Variants of an antibody Fv against a DUF4440 domain-containing protein

The starting design was an antibody Fv modelled against a DUF4440 domain-containing protein from Actinomycetota, with its binding loops spread across the target's helices, strands and loops.

Target sequence, which may be one domain of the protein: MTTAAQNQEIAAIEAVIADAQTLQLDVDGYTGLLDEDVSVINFFGRRVRGRDNLRTIMREAMASPLADVRTTHEVVDVRLVRPDVALVAVVKHVFDEREGADPLHADRGMMTFVLLKEQGRWLISSAQTTPIKAS

Starting design: VH: QVQLVQSGAEVKKPGASVKVSCKASGYTFDDSIINWVRQATGQGLEWMGWIYPEYDFTGYAQKFQGRVTMTRNTSISTAYMELSSLRSEDTAVYYCARMDLLGGGDYFDYWGQGTTVTVSS VL: QSVLTQPPSVSAAPGQKVTISCSGSSSLLEVLPVSWYQQLPGTAPKLLIYDDDKRPSGIPDRFSGSKSGTSATLGITGLQTGDEADYYCGTLIFLDLFYVVFGGGTKLTVL

In silico complex, binder last:
């Protein structure tokens, strides 16, 4: 694989991570970034396995107070460990757009994403968040 | 043995604030989530929000956004719920409840005894 | 307008059995676990069933839970007058953060 080809793959991988942020309130758009057998583990160690299961939970969450929660992704590192496997380290910031009480303190986590290239597309196969304690 | 002990009953006028405490013992306070649930007389359970003491993460029900603040003091293993701009419909028993979410529990395994808050003019 | 719907009341005679239903919207309960709480008159709620069908230590096996489709069910056999209480189902909806949903509650009368 050439350096230009590797840079193309890294850019495509970074676009998926950026889309995950942009599409966070679009249930079908977000789940379209995931492979069918995805594993997602949140700040609290709770695991959702499967794209269809996550879609169901996301629909209910968007009808709830969780619809006011926003996340941002700060990509720290992208490692193309195989031609079709990528590991991405991301600092996640999670904040509640609620009025008044706590707008300035984003909850932070370190994420690992595992992406697999399937039929020319990079899909999220695993996403796990570890909480970062404020110093 | 896990125990949650809440502060005593409160009587408030409309427009005031109330702060209820919940002192935990028998487990590592920082590792479990404290939820707050209230119940008006003859009514069902109404979830208000949670606090994760280790990280000071909070989440509030939409109905209470802007009026509720959940805090903790980890050095004395105590969680607090403060509700402002009180109205008569805030008259209820307020419970704290533990959720050992990191231990795999997505349910309330221990509850405080409840704190009656009465809002009357 | 609870996301979880329970009958407001049920009744049965001592020694009989009763079931209390908890219905979620759409496929919610197919993917999320259900817990049940007993609230005796004048007391705090107590965990009765977790993870759909599991009993914490100290809860007798005449209390049972099950889940099928969009509905969860609490079963109580060998009813005693001390079982008169309000019963609530609950679940937890999570992404990065979470929120909690309770059913409206069911009053059990033992006559």
């Amino acid at each position: 694989m050439t350096t230009a080809a590797q840079n193309q793959e890294i850019a495509a991988i970074e676009a998926v991570i950026a889309d995950a942020q942009t599409l966070q309130l679009d249930v079908d758009g977000y789940t379209g970034l995931l492979d069918e057998d995805v594993s997602v583990i949140n700040f609290f160690g709770r695991r959702v396995r499967g794209r269809d299961n996550l879609r169901t939970i996301m629909r209910e969450a968007m009808a709830s107070p969780l619809a006011d929660v926003r996340t941002t992704h700060e990509v720290v590192d992208v490692r193309l460990v195989r031609p079709d496997v990528a590991l991405v380290a991301v600092v996640k910031h999670v904040f509640d757009e609620r009025e008044g009480a706590d707008p300035l303190h984003a909850d932070r986590g370190m994420m690992t994403f595992v992406l697999l290239k399937e039929q020319g597309r990079w899909l999220i196969s695993s996403a796990q968040t570890t909480p970062i304690k404020a110093s | 043995q896990v125990q949650l002990v809440q502060s005593g009953a409160e009587v408030k006028k409309p427009g005031a604030s109330v702060k209820v405490s919940c002192k935990a013992s028998g487990y590592t306070f920082d590792d479990s989530i404290i939820n707050w649930v209230r119940q008006a007389t003859g009514q069902g359970l109404e979830w208000m929000g949670w606090i994760y003491p280790e990280y000071d993460f909070t989440g509030y029900a939409q109905k209470f956004q802007g009026r509720v603040t959940m805090t903790r003091n980890t050095s004395i293993s105590t969680a607090y719920m403060e509700l402002s701009s009180l109205r008569s419909e805030d008259t209820a028993v307020y419970y704290c409840a533990r959720m050992d979410l990191l231990g795999g529990g997505d349910y309330f395994d221990y509850w405080g005894q409840g704190t009656t808050v009465t809002v009357s003019s | 307008q609870s996301v979880l719907t329970q009958p407001p009341s049920v009744s049965a005679a001592p020694g009989q059995k009763v079931t209390i239903s908890c219905s979620g919207s759409s496929s919610l309960l197919e993917v999320l676990p259900v817990s049940w709480y007993q609230q005796l008159p004048g007391t705090a709620p107590k965990l009765l069933i977790y993870d759909d069908d599991k009993r914490p230590s100290g809860i007798p096996d005449r209390f049972s839970g099950s889940k099928s489709g969009t509905s969860a069910t609490l079963g109580i056999t060998g009813l005693q007058t001390g079982d008169e209480a309000d019963y609530y189902c609950g679940t937890l909806i999570f992404l990065d953060l979470f929120y909690v949903v309770f059913g409206g509650g069911t009053k059990l009368t033992v006559l």

Binder residues carry H: for the heavy chain or L: for the light chain, and target residues have no prefix. Numbering is sequential along each chain and follows no antibody scheme. All structures and outcomes here were computed, so each ranking reflects a prediction and not an experiment.

The heavy chain gathered around the target's loop residue Phe44, using H:Ile33, H:Trp50, H:Tyr52, H:Leu101 and H:Leu102, joined by L:Phe98. H:Tyr55 lay along Pro131 to Lys133, and H:Asp106 formed a salt bridge with Arg46. CDR-L1 rested on the helix bearing Thr56, Ile57 and Glu60. CDR-L3 reached both helices and strands, with a backbone hydrogen bond from L:Leu95 to Asn42 and a salt bridge from L:Asp96 to Lys92.

1. Valine in place of L:Leu32, in CDR-L1, ranked about the same as the starting design. Leucine had touched Ile57, whereas the shorter valine found no steady partner, and H:Gln62 also left Pro65. Neither contact appeared to count for much. The starting design remained the best so far.

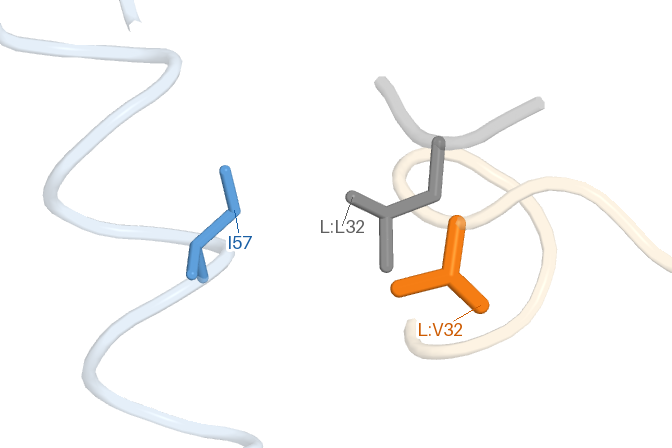
Valine in place of L:Leu32 near Ile57, with the old side chain gray, the new one orange and the target blue. Only one of the repeated predictions is pictured each time, with dashes for its possible hydrogen bonds; the text counts only contacts that most of the models share.

2. Threonine in place of L:Leu95, in CDR-L3, ranked better and gave the new best design so far. The smaller, more polar residue kept the backbone hydrogen bond to Asn42 but gave up leucine's packing against Met58 and Ala61. The contacts alone did not explain the gain.

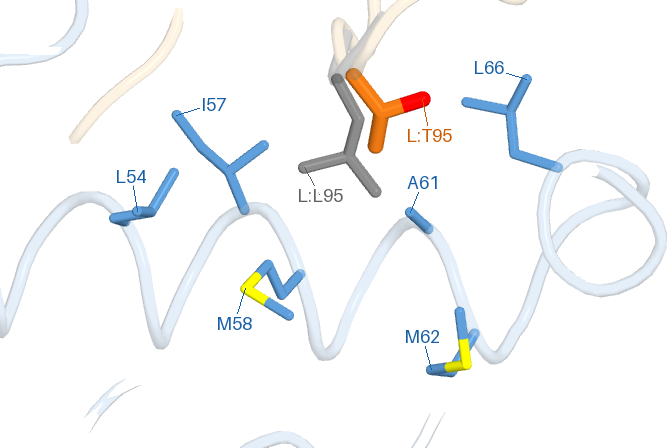
Threonine in place of L:Leu95, with Ile57, Met58, Ala61 and Met62.

3. Proline in place of H:Gly105, with tryptophan in place of L:Phe94, left the ranking about level. In CDR-H3, proline rested against Arg46, which glycine had only grazed. In CDR-L3, the larger ring kept Arg46 and added Asn42, Arg47 and Val48, while H:Leu101 lost Phe44. A wider footprint brought no net benefit, and neither edit was kept.

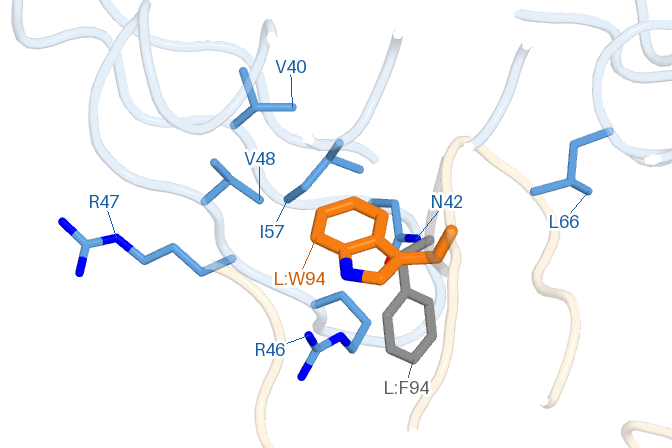
Tryptophan in place of L:Phe94, with Asn42, Arg46, Arg47 and Val48.

4. The variant with histidine in place of H:Tyr55 and isoleucine in place of L:Leu97 ranked worse and was dropped. In CDR-H2, histidine kept Lys133 but exchanged Pro131 and Ile132 for Ala134, and H:Phe57 also lost Pro131. In CDR-L3, isoleucine kept Val69 but traded Val94 for Phe44 and Leu66. Poorer cover of Pro131 or Val94 may have been responsible, though the edits were not separated.

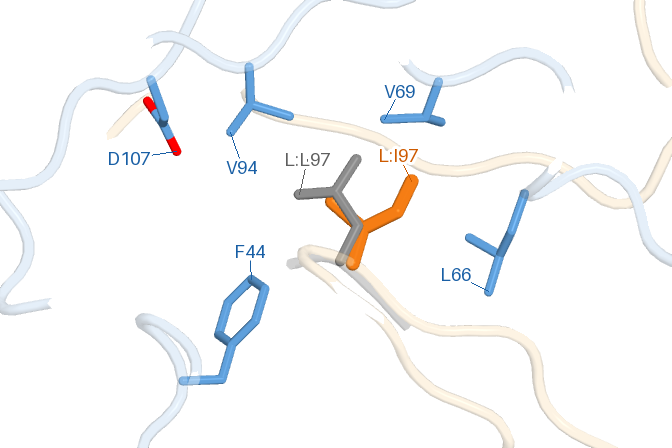
Isoleucine in place of L:Leu97, with Phe44, Leu66, Val69 and Val94.

5. Phenylalanine in place of H:Tyr55 and isoleucine in place of H:Leu101 made no clear difference. Phenylalanine still lay along Pro131, Ile132 and Lys133, and isoleucine, in CDR-H3, still met Phe44 and Arg46. This suggested that the tyrosine hydroxyl and the exact branching of the leucine mattered little. Neither edit was carried forward.

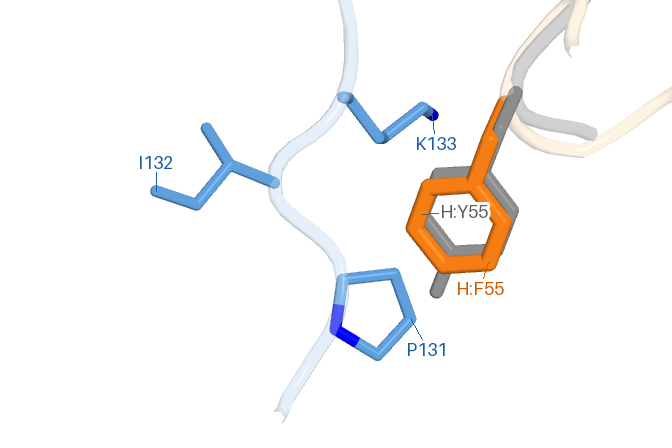
Phenylalanine in place of H:Tyr55, beside Pro131, Ile132 and Lys133.

6. With tryptophan in place of L:Leu97, the design ranked on a par with the best so far. The indole retained leucine's contacts with Val69 and Val94, extended to the target's Phe95, Asp96 and Asp107, and hydrogen bonded to Asp107. The site evidently had room for a large ring, but the added contacts did not lift the ranking, so leucine stayed.

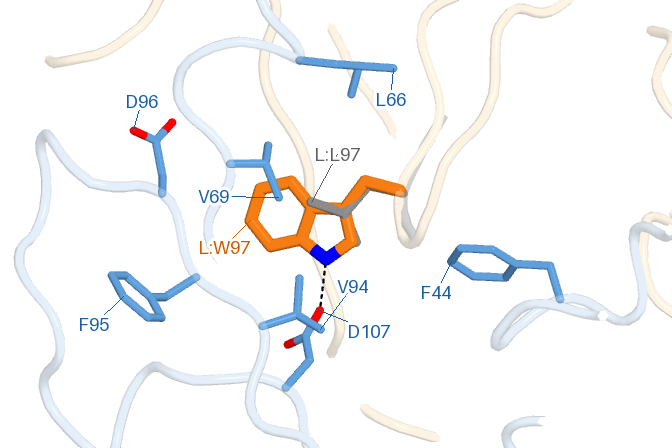
Tryptophan in place of L:Leu97, with the target's Val69, Val94, Phe95, Asp96 and Asp107.

7. Tyrosine in place of L:Ser27, together with lysine in place of L:Leu28, ranked worse. Serine had only brushed Thr56 and Glu60, whereas tyrosine leaned on Glu60 and Ser64. Lysine replaced leucine's packing on Glu60 with a backbone hydrogen bond and formed no salt bridge. L:Val31 lost Asn53 and Ile57, and H:Gln62 lost Pro65, so the pair may have unsettled CDR-L1 on the helix. Both edits were discarded.

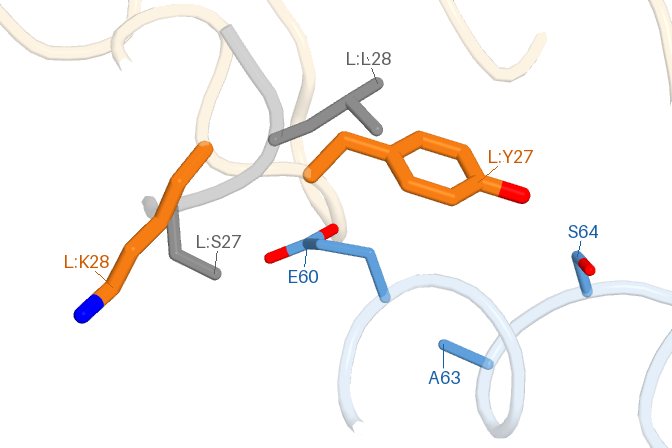
Tyrosine in place of L:Ser27 and lysine in place of L:Leu28 near Glu60, Ala63 and Ser64, with the old binder laid onto the new pose.

8. Tryptophan in place of H:Tyr52 and glutamate in place of L:Tyr99 ranked better, and both were carried forward. In CDR-H2, tyrosine had touched only Phe44, while tryptophan spanned Phe43, Phe44 and Pro131. In CDR-L3, glutamate kept the contacts with Pro65 and Leu66. Elsewhere, L:Ser27 gained a hydrogen bond to Glu60 and L:Asp96 reached Thr71. A broader ring plausibly suited the nonpolar loop patch, but the credit belonged to the pair.

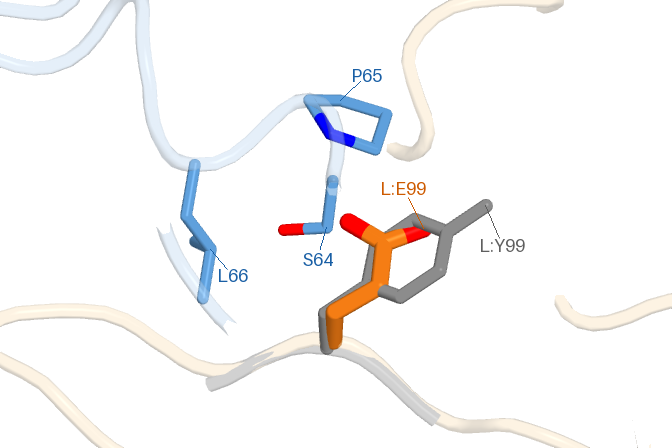
Glutamate in place of L:Tyr99, with Ser64, Pro65 and Leu66.

9. Leucine in place of L:Thr95, a return to the starting residue, ranked about the same. The backbone bond to Asn42 persisted, and leucine added contact with Ala61. Threonine's earlier advantage thus seemed to depend on the rest of the design, although it was retained at this step.

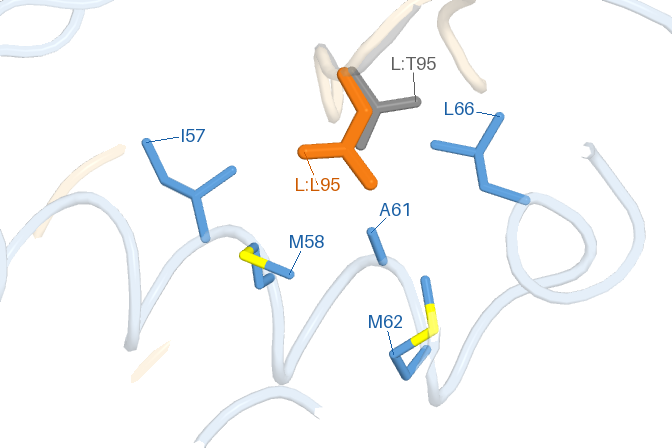
Leucine in place of L:Thr95, with Ile57, Met58, Ala61 and Met62.

10. A worse ranking came from leucine in place of H:Tyr55 combined with histidine in place of L:Phe98. Leucine held Pro131 and Lys133 but lost Ile132, and the more polar histidine, in CDR-L3, scarcely reached Phe44, where phenylalanine had packed. H:Trp52 also lost Pro131, L:Asp96 lost Thr71 and L:Leu97 lost Val94. Thinner nonpolar packing was a likely cause, though either edit could have been to blame. Neither was kept.

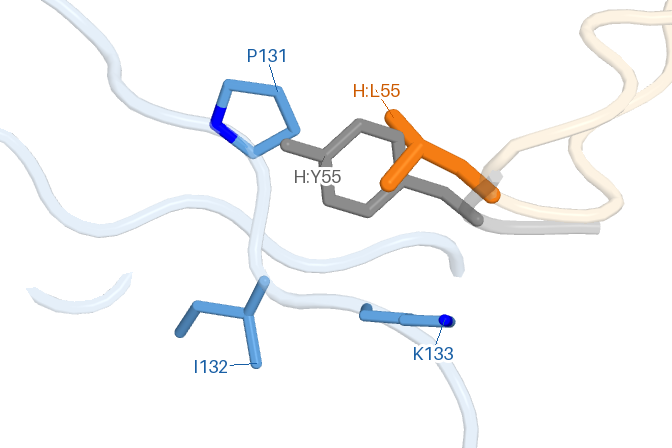
Leucine in place of H:Tyr55, beside Pro131, Ile132 and Lys133.

11. Isoleucine in place of L:Val31, in CDR-L1, ranked worse, so valine stayed. Both side chains touched Thr56 and Ile57, but with isoleucine present, L:Ile93 lost Leu66 and L:Asp96 lost Thr71. The extra carbon found no new partner and may have shifted the light chain against the helix.

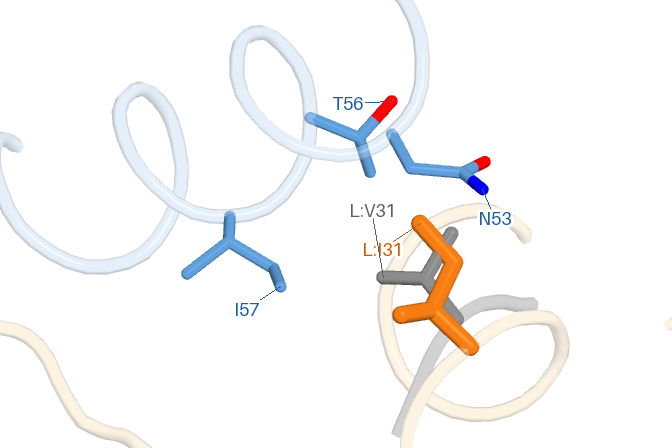
Isoleucine in place of L:Val31, with Asn53, Thr56 and Ile57.

12. Histidine in place of H:Asp106, in CDR-H3, ranked better and became part of the best design so far. Aspartate's packing and salt bridge with Arg46 gave way to a hydrogen bond. The framework residue H:Gln65 gained a hydrogen bond to the target's Asp96 and contacts with Gly100 and Ala101, while L:Ile93 lost Leu66. The charge pair was apparently dispensable, and the gain may have come from a small change in how the whole Fv sat.

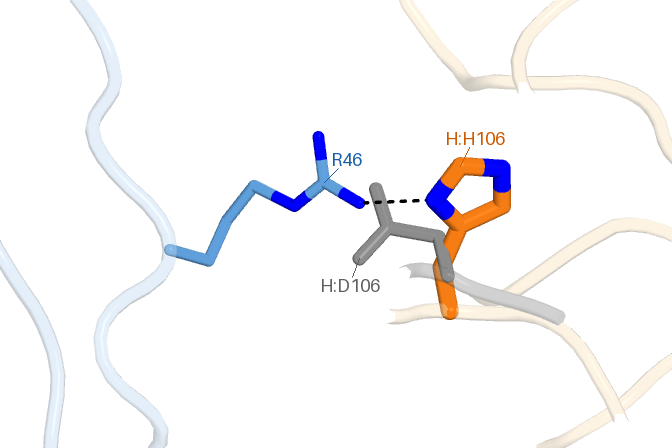
Histidine in place of H:Asp106, beside Arg46.

13. With leucine in place of L:Thr95 and tryptophan in place of L:Leu97, the design ranked better, and both edits were kept. Leucine added Met58 and Ala61 while preserving the bond to Asn42. Tryptophan kept Val69 and Val94 and added Phe43, Phe44 and Asp107. This packing may have outweighed the loss of heavy framework hydrogen bonds to the target's Asp96 and Gly100. Each edit alone had been neutral, in variants 9 and 6, so the gain probably depended on their pairing or on edits adopted since.

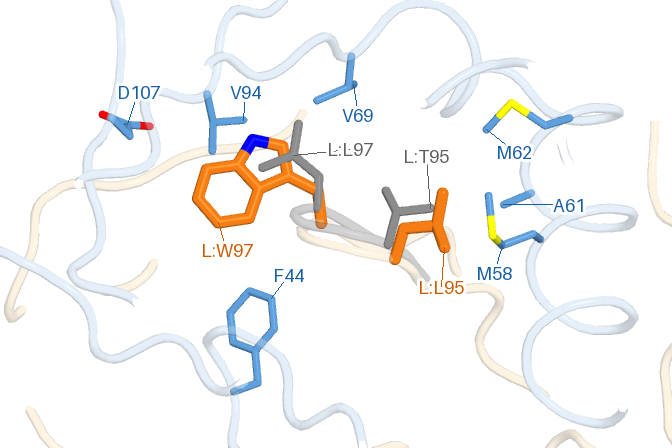
Leucine in place of L:Thr95 and tryptophan in place of L:Leu97, with Phe44, Met58, Ala61, Val69, Val94 and Asp107.

14. Glutamate in place of L:Trp97 ranked worse and was rejected. It still touched Val69 and Val94 and made a salt bridge with Arg98, but it lost the ring's packing on Phe43, Phe44 and Asp107. It also brought negative charge close to the target's Asp96 and Asp107. Repulsion and lost nonpolar contact probably cost more than the salt bridge returned.

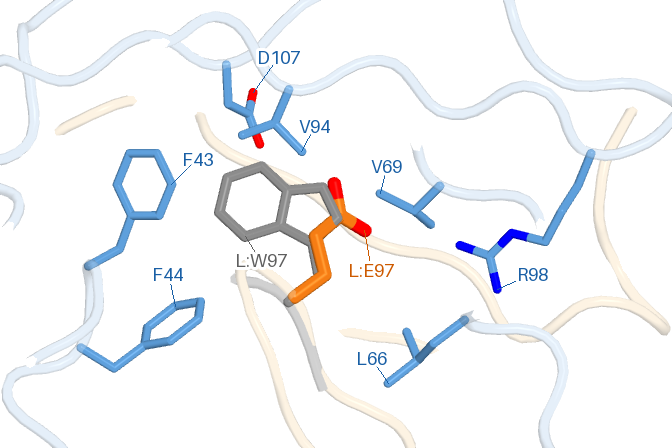
Glutamate in place of L:Trp97, with Phe43, Phe44, Val69, Val94, Arg98 and Asp107.

15. The variant with leucine in place of L:Ser27 ranked worse, and serine stayed. Leucine settled against Thr56, which serine had hardly touched. Despite some new contacts elsewhere, H:His106 lost its hydrogen bond to Arg46, and both L:Asp96 and L:Trp97 lost Phe43. As variant 7 had also hinted, bulk at this CDR-L1 position may have disturbed the fit farther away.

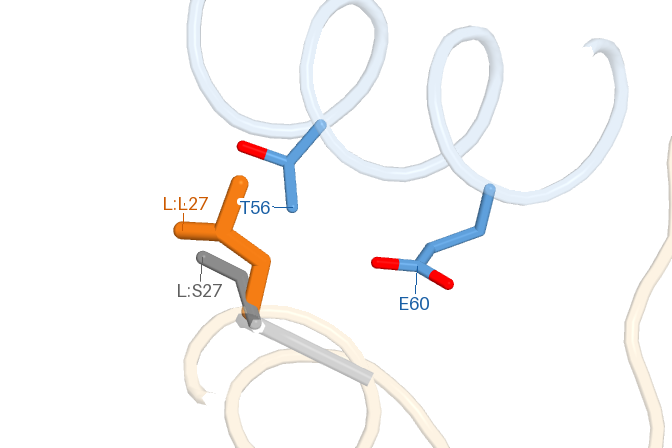
Leucine in place of L:Ser27, with Thr56 and Glu60.

The best design overall was variant 13, which ranked far better than the start and had a confidently predicted interface. It differed from the start by H:Trp52, H:His106, L:Trp97 and L:Glu99, with L:Leu95 restored.

Final design: VH: QVQLVQSGAEVKKPGASVKVSCKASGYTFDDSIINWVRQATGQGLEWMGWIWPEYDFTGYAQKFQGRVTMTRNTSISTAYMELSSLRSEDTAVYYCARMDLLGGGHYFDYWGQGTTVTVSS VL: QSVLTQPPSVSAAPGQKVTISCSGSSSLLEVLPVSWYQQLPGTAPKLLIYDDDKRPSGIPDRFSGSKSGTSATLGITGLQTGDEADYYCGTLIFLDWFEVVFGGGTKLTVL

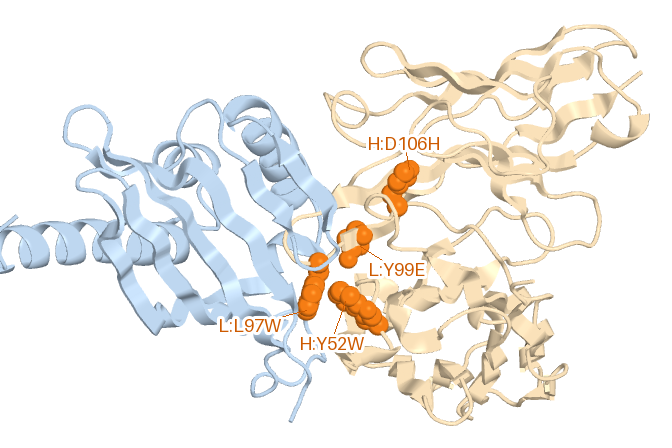
The whole final complex, with the target pale blue, the binder pale orange and the side chains that differ from the start as orange spheres.

The predictions favored broad aromatic cover of Phe43, Phe44 and Pro131, supplied by H:Trp50, H:Trp52, H:Phe57, L:Trp97 and L:Phe98, with tyrosine or phenylalanine at H:55. Position L:97 suited a nonpolar side chain that reached Val69 and Val94, best as tryptophan alongside L:Leu95. Leucine and threonine at L:95 both preserved the backbone bond to Asn42, and their order depended on context. Around this core, the best design paired L:Asp96 with Lys92 and L:Glu99 with Arg98, and histidine was preferred to aspartate at H:106, facing Arg46.

Along the helix, the predictions favored keeping L:Ser27 and L:Val31 small. They argued against added bulk at those positions, against negative charge at L:97, and against paired edits that thinned the packing on Pro131 and Val94.